The starting design is a 63-residue minibinder that lays a short strand and two helices against its target, actin-related protein 2.

Target sequence: MENHNVVVCDNGTGYVKCGFAGENFPTSVFPCMVGRPMLRYEESLTEQELKDIVVGDACADLRNQLDISYPVNNGIVQNWEDMGHVWDHTFYNELKIDPAECKILLTDPPLNPSKNREKMVETMFEKYNFAGVFIQIQAVLTLYAQGSKNIE

Starting binder sequence: PRYGFKSRQAAEEMFRGILLMLSRLARQTGMKAPIRREAEDILNEIFPEPPEELIRELDEAFQ

Structure prediction before any mutation:
Amino acid sequence: MENHNVVVCDNGTGYVKCGFAGENFPTSVFPCMVGRPMLRYEESLTEQELKDIVVGDACADLRNQLDISYPVNNGIVQNWEDMGHVWDHTFYNELKIDPAECKILLTDPPLNPSKNREKMVETMFEKYNFAGVFIQIQAVLTLYAQGSKNIE
Amino acid sequence: PRYGFKSRQAAEEMFRGILLMLSRLARQTGMKAPIRREAEDILNEIFPEPPEELIRELDEAFQ
Repeated sequence: MENHNVVVCDNGTGYVKCGFAGENFPTSVFPCMVGRPMLRYEESLTEQELKDIVVGDACADLRNQLDISYPVNNGIVQNWEDMGHVWDHTFYNELKIDPAECKILLTDPPLNPSKNREKMVETMFEKYNFAGVFIQIQAVLTLYAQGSKNIE
Repeated sequence: PRYGFKSRQAAEEMFRGILLMLSRLARQTGMKAPIRREAEDILNEIFPEPPEELIRELDEAFQ
């Protein structure tokens, strides 16, 4: 599979913007949010498949039943377990890719600790088995993110 | 390091993706020289001895 896509994933302020380098605009933009059932509300939930972890837009639909967390602050991953849920959602639900067939380009926020960057790279290889990982902080990712923005 | 690749082909394909995005940015902003310099820096970061085909592709992208 030599024609693998380069996946682009920007975990910016409040939103994940993801897609492919060959496209002009992100394929998907969704809130960087993870929802867990409130302890009080778990017993009122029906026997639905959505009783544990909810990511992104679905959090708004169920917000009265969920404790919402935000795993990224100023672009820096604060909660790695929840970020794993966000990345699972990104790759398997939004983009619907096989990571082993892809390379991933990730944003690197200002002031990101070296250990966080190393863990981002490690996670992409170890958990997802991406064929390549590159972390980029350049204006190209800003313009890609702007593709979802209104201009005057 | 901020990158890793399982093969040279994966590294080359990544760079081509980055180059595509940077060349679009250069055309949209008109800032060809600084953006071309960024592309060159990335090429040399990924490849100690850049493939001639990628050097050619970089040059063509900013022509």

All structures and outcomes here are computed predictions, and real binding may differ.

The binder's strand region pairs with a target strand, making backbone hydrogen bonds from Arg2, Gly4 and Lys6 to target Ile135, Val133 and Ala131. Binder Met14, Ile18, Ile42 and Ile46 gather around target Phe134, while binder Glu13 forms a salt bridge with target Lys103. Each variant mutates the working design, meaning the best binder so far, and is compared with it.

Does Gln9Leu + Met21Gln + Glu38Gln favour binding or disfavour it? It strongly disfavours it in the prediction, leaving no reliable bound pose. Binder Gln9 and Glu38 have little or no contact, but Met21 rests against target Val8, Ala21 and Tyr144. A polar amide in that greasy patch is a plausible cause, though it is not tested alone.

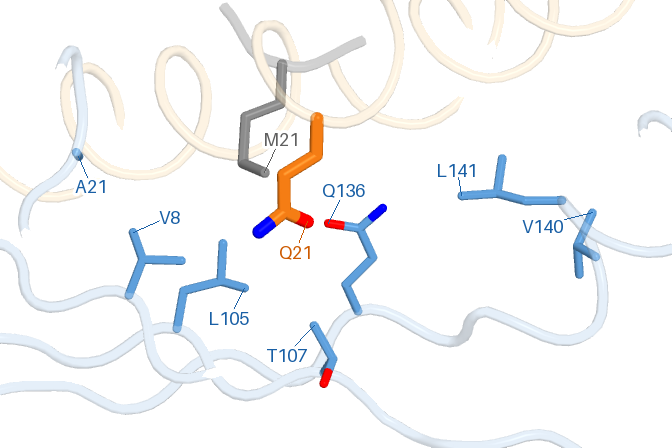
Met21Gln is shown near target Val8, Ala21 and Leu105, with the old side chain gray, the new one orange and target residues blue. Throughout, dashed lines are the polar contacts of just the one model drawn; the text counts only contacts that most of the models share.

What consequence does Arg2Val + Phe5Leu have for binding? Predicted binding becomes much weaker, and the binder's placement becomes uncertain. Binder Arg2 lies against target Phe134 and Ile135, and binder Phe5 against target Gly132 and Phe134. Smaller side chains may give the paired strands too little support.

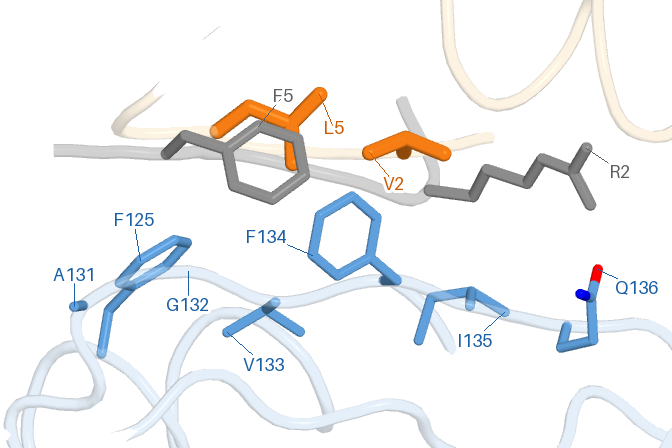
Arg2Val + Phe5Leu is shown beside target Gly132, Phe134 and Ile135.

Plainly put, does Ile18Phe + Gln28Leu help or harm? It harms modelled binding badly, and no dependable complex emerges. Binder Gln28 only grazes target Leu143, whereas binder Ile18 fits against target Leu105 and Phe134, where a rigid aromatic ring may be too bulky.

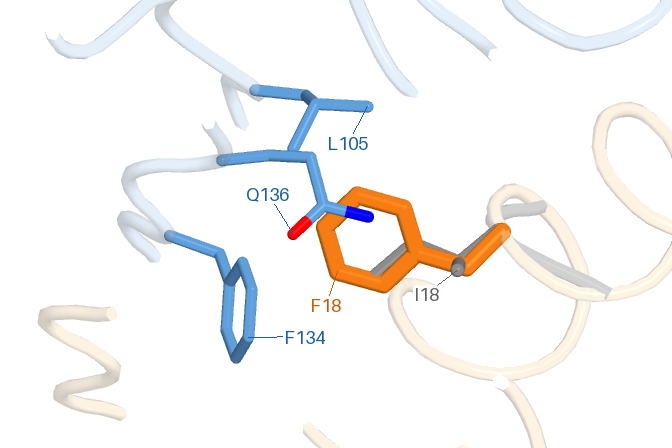
Ile18Phe is overlaid on the earlier pose beside target Leu105 and Phe134.

What would you predict for target engagement with Gln28Val + Glu38Ser? Probably much weaker engagement, without a settled pose. Binder Gln28 and Glu38 merely brush target Leu143 and Gln136, so the contacts do not explain this. Both replacements favour helices less, which might matter.

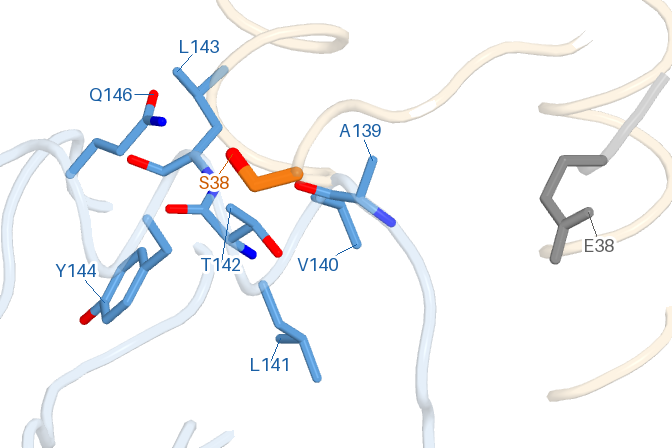
Glu38Ser is overlaid on the earlier pose near target Ala139, Val140 and Leu143.

Would you expect Glu13Phe + Leu25Arg to destabilise the complex? Yes, it is predicted to be greatly destabilised, with no clear docking position. Phenylalanine cannot keep the salt bridge to target Lys103, and arginine brings a charge where leucine meets the nonpolar target residues Ala139 and Leu143. Either could be responsible.

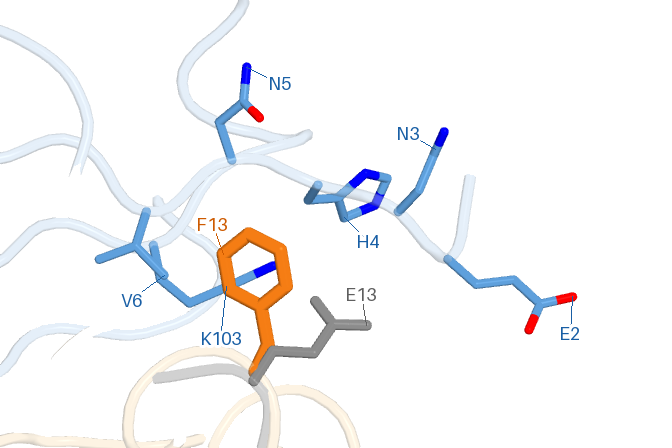
Glu13Phe is overlaid on the earlier pose near target Val6 and Lys103.

Would Phe5Tyr + Lys6Phe be a gain or a loss for binding? A large predicted loss, leaving the pose unresolved. Binder Lys6 lies along target Phe125 and hydrogen-bonds to target Asn129, a mixed role that a phenyl ring is unlikely to fill. The added hydroxyl at binder position 5 may also fit poorly.

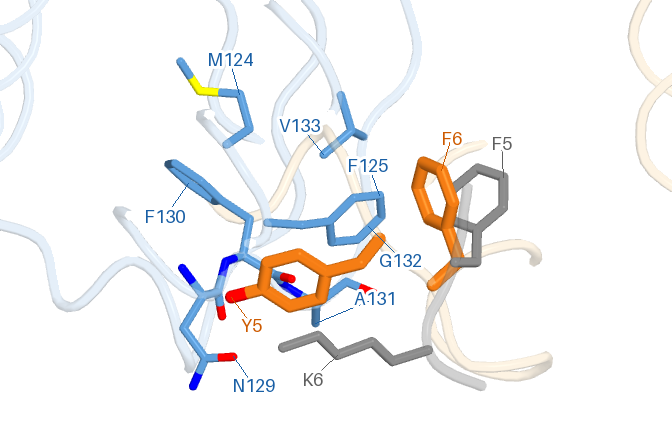
Phe5Tyr + Lys6Phe is overlaid on the earlier pose near target Phe125, Asn129 and Gly132.

Does Leu20Gly + Arg24Pro + Glu38His favour binding or disfavour it? Neither, it seems from the prediction, so the working design stays. Binder position 24 loses its hydrogen bonds to the target loop from Ala21 to Asn24, and position 20 its faint contact, while His38 now meets target Val140. Those bonds may be dispensable, or the new packing may compensate.

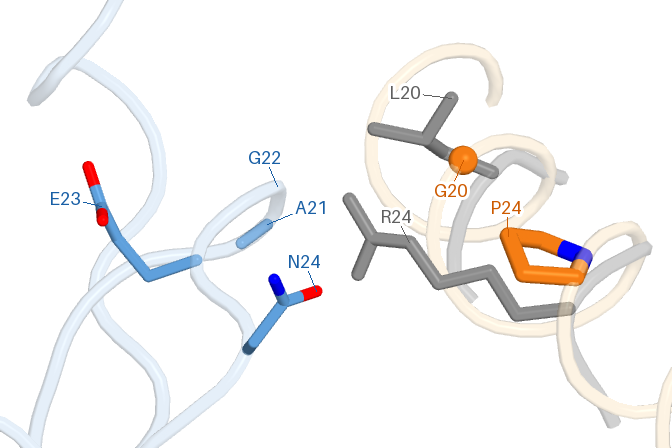
Leu20Gly + Arg24Pro is shown beside target Ala21, Gly22, Glu23 and Asn24.

What does Lys6Ser + Met21Tyr do to binding? Computed binding becomes much weaker, with no trustworthy pose. Serine is probably too short to reproduce lysine's contacts with target Phe125 and Asn129, and tyrosine may adapt less well than methionine beside target Val8.

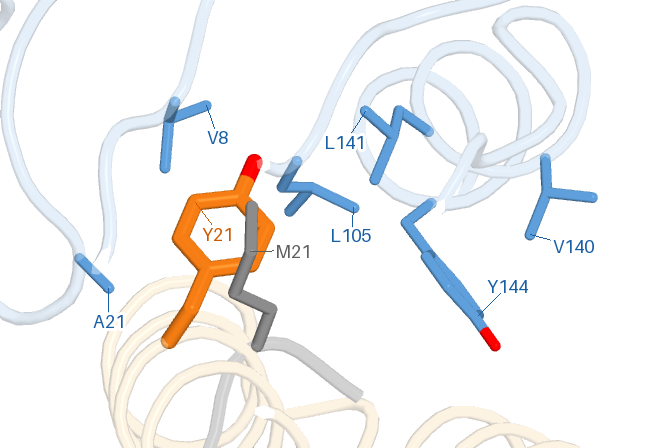
Met21Tyr is shown among target Val8, Ala21 and Tyr144.

Does Tyr3Phe + Lys6Ile help or harm binding? It harms it severely in the model, which cannot place the binder reliably. Binder position 3 keeps a ring to offer target Phe134, so suspicion falls more on losing Lys6 and its bond to target Asn129, although neither mutation is isolated.

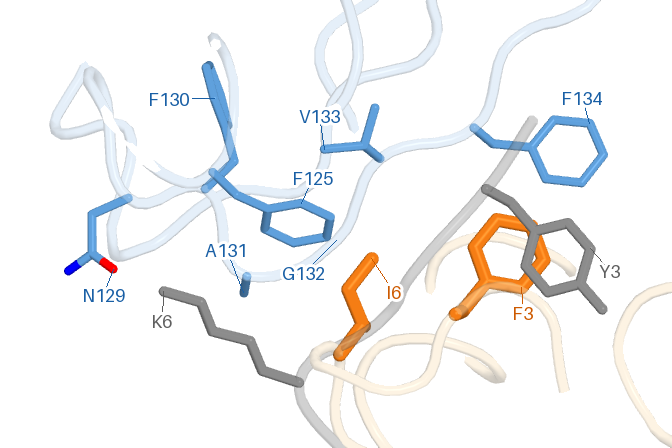
Tyr3Phe + Lys6Ile is overlaid on the earlier pose beside target Phe125, Asn129 and Phe134.

How would you expect Phe5Tyr + Leu22Lys + Glu38Asp to affect target engagement? Much weaker engagement is predicted, and the pose is uncertain. Binder Leu22 and Glu38 make only glancing contacts, though lysine would bring a charge near target Val140. Phe5Tyr again appears in a losing variant, hinting that a hydroxyl is unwelcome near target Gly132.

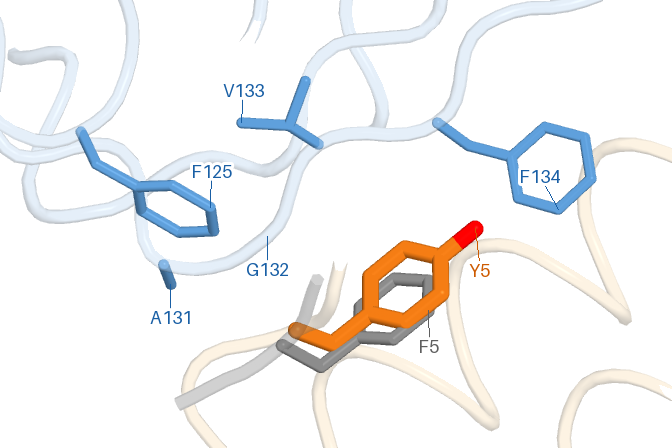
Phe5Tyr is overlaid on the earlier pose near target Gly132 and Phe134.

Would you expect Pro1Val + Tyr3His to destabilise the complex? No, it is predicted to be greatly stabilised, and this becomes the working design. Binder His3 keeps tyrosine's contact with target Phe134, and binder Val1 skims target Arg117, Glu118 and Val121. Elsewhere in the binder, Met21 gains target Leu105 and Glu45 gains target Phe134, while Met14 loses target Val6. The smaller ring may let the binder settle better, but these modest shifts do not fully explain the gain.

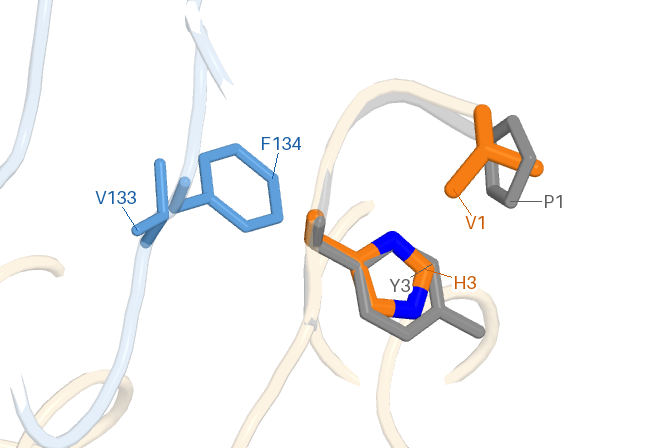
Pro1Val + Tyr3His is shown with target Val133 and Phe134.

Would Lys6Leu + Leu22Gly be a gain or a loss? A heavy loss in predicted binding, with no convincing pose. Leucine's side chain cannot hydrogen-bond to target Asn129, and glycine may loosen the binder's first helix. Replacing binder Lys6 again accompanies a steep fall, though always alongside another mutation.

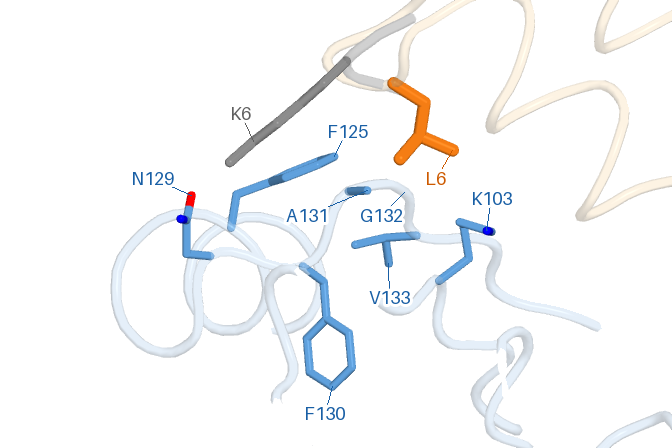
Lys6Leu is overlaid on the earlier pose near target Phe125, Asn129 and Ala131.

Does Arg2Leu + Glu13Asp + Met21Ile favour binding or disfavour it? Neither, by the prediction, and the mutations are not kept. Binder Leu2 preserves the backbone pairing with target Ile135, and Asp13 the salt bridge to target Lys103. Binder Ile21 finds nonpolar partners in target Ala21, Leu141 and Tyr144. Each position seems to retain its essential role.

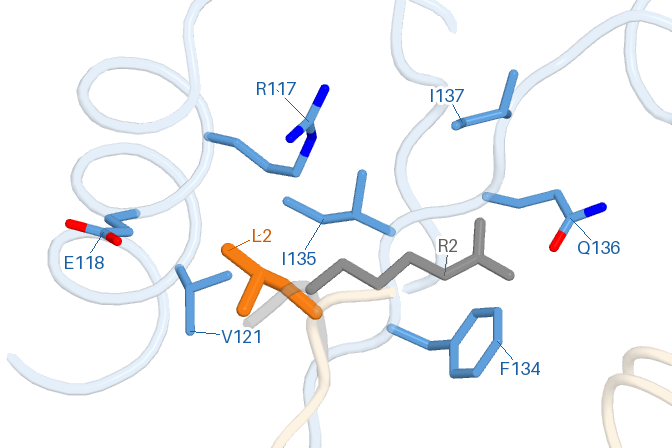
Arg2Leu is shown beside target Arg117, Glu118, Val121 and Ile135.

What consequence does Glu45Asp + Ile46Met have? Modelled binding becomes weaker. Binder Met46 still reaches target Phe134, but the shorter Asp45 does not. Binder Arg2 gains a salt bridge to target Glu118 while losing its packing against target Phe134 and Ile135 and a hydrogen bond to the latter, apparently a poor exchange.

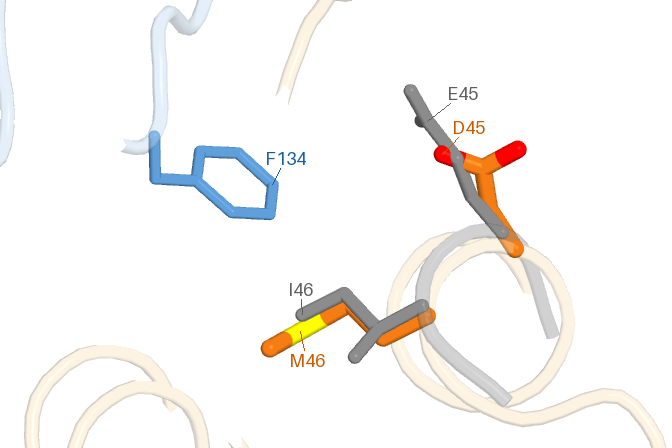
Glu45Asp + Ile46Met is shown beside target Phe134.

Plainly, does Val1Pro + Gly4Ala + Gly17Ala help or harm? It helps predicted binding, and this becomes the working design, with Pro1 restored and His3 retained. Binder Ala4 keeps the backbone bond to target Val133 and adds contact with target Phe125, while binder Ala17 reaches target Val6. The new methyl groups probably fill small gaps and stiffen the backbone, though their shares cannot be separated.

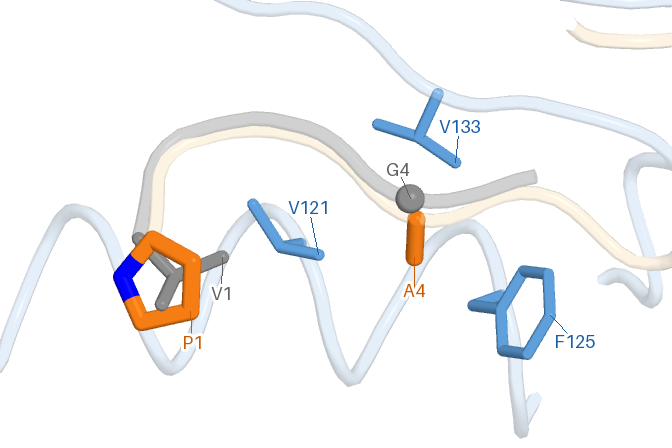
Val1Pro + Gly4Ala is shown with target Val121, Phe125 and Val133.

What would you predict for engagement with His3Leu + Met21Trp? Probably much weaker engagement, the model says. Binder Leu3 still meets target Phe134, and Trp21 adds contacts with target Gly22 and Tyr144. However, binder Arg2 and Met14 both lose target Phe134, and Met14 also loses target Val133. The large indole may wedge the binder away from its central contacts, though losing His3 could also contribute.

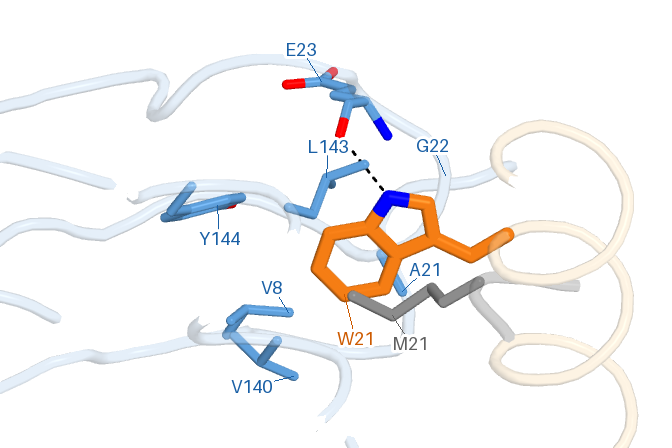
Met21Trp is shown among target Val8, Ala21, Gly22, Val140 and Tyr144.

Would you expect Leu25Ala + Ile46Leu to destabilise the complex? No, the modelled complex is stabilised, and both mutations join the working design. Binder Ala25 gives up leucine's packing against target Ala139, Val140 and Leu143 and just brushes target Thr142, while binder Leu46 stays on target Phe134. No added packing explains the gain; relieved crowding or a better fit is possible.

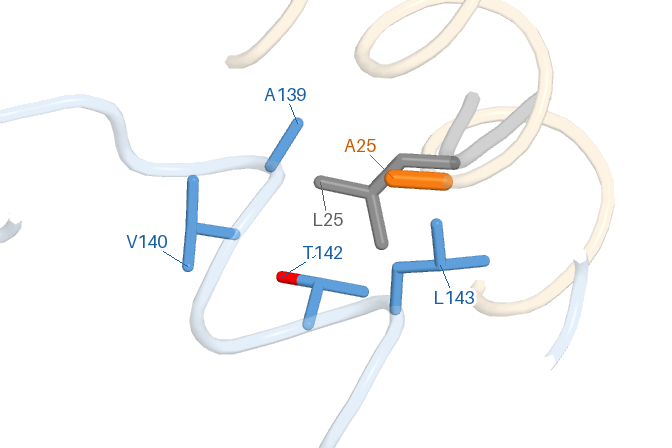
Leu25Ala is shown near target Ala139, Val140, Thr142 and Leu143.

Would Glu13Arg + Ala17Ser be a gain or a loss for binding? A large predicted loss, with no well-defined complex. Arginine replaces the salt bridge with a like charge facing target Lys103, and serine puts a hydroxyl beside nonpolar target Val6. Both plausibly hurt.

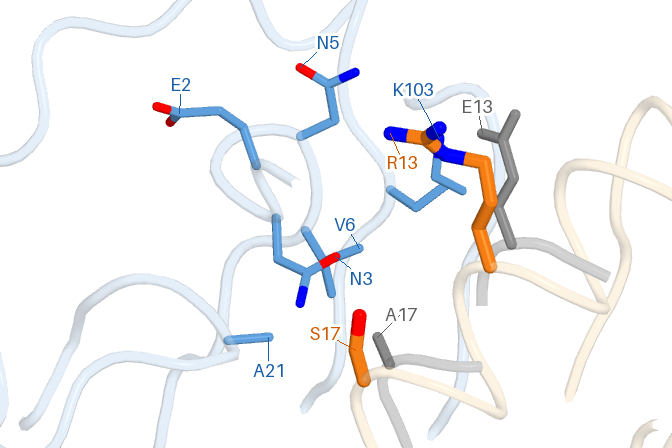
Glu13Arg + Ala17Ser is shown near target Val6 and Lys103.

The best design overall carries Tyr3His + Gly4Ala + Gly17Ala + Leu25Ala + Ile46Leu. It is predicted to bind far better than the start, with a confidently modelled interface.

Final binder sequence: PRHAFKSRQAAEEMFRAILLMLSRAARQTGMKAPIRREAEDILNELFPEPPEELIRELDEAFQ

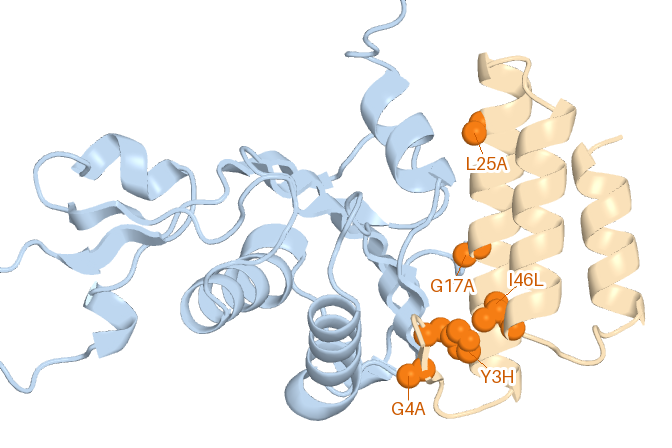
The whole final complex is shown with the target pale blue, the binder pale orange and side chains that differ from the start as orange spheres.

For this target, the predictions favour a binder whose backbone at positions 2, 4 and 6 pairs with the target strand, and whose His3, Met14, Ile18, Ile42 and Leu46 surround target Phe134. They favour keeping binder Phe5 and Lys6, an acidic residue at position 13 facing target Lys103, and a medium-sized nonpolar residue such as methionine or isoleucine at 21. Alanine suits positions 4, 17 and 25.

The predictions argue against replacing Lys6, removing or reversing the charge at 13, placing aromatic rings at 18 or 21, and putting polar groups at 17, 21 or 25. Because the mutations come in groups, each of these preferences remains an inference.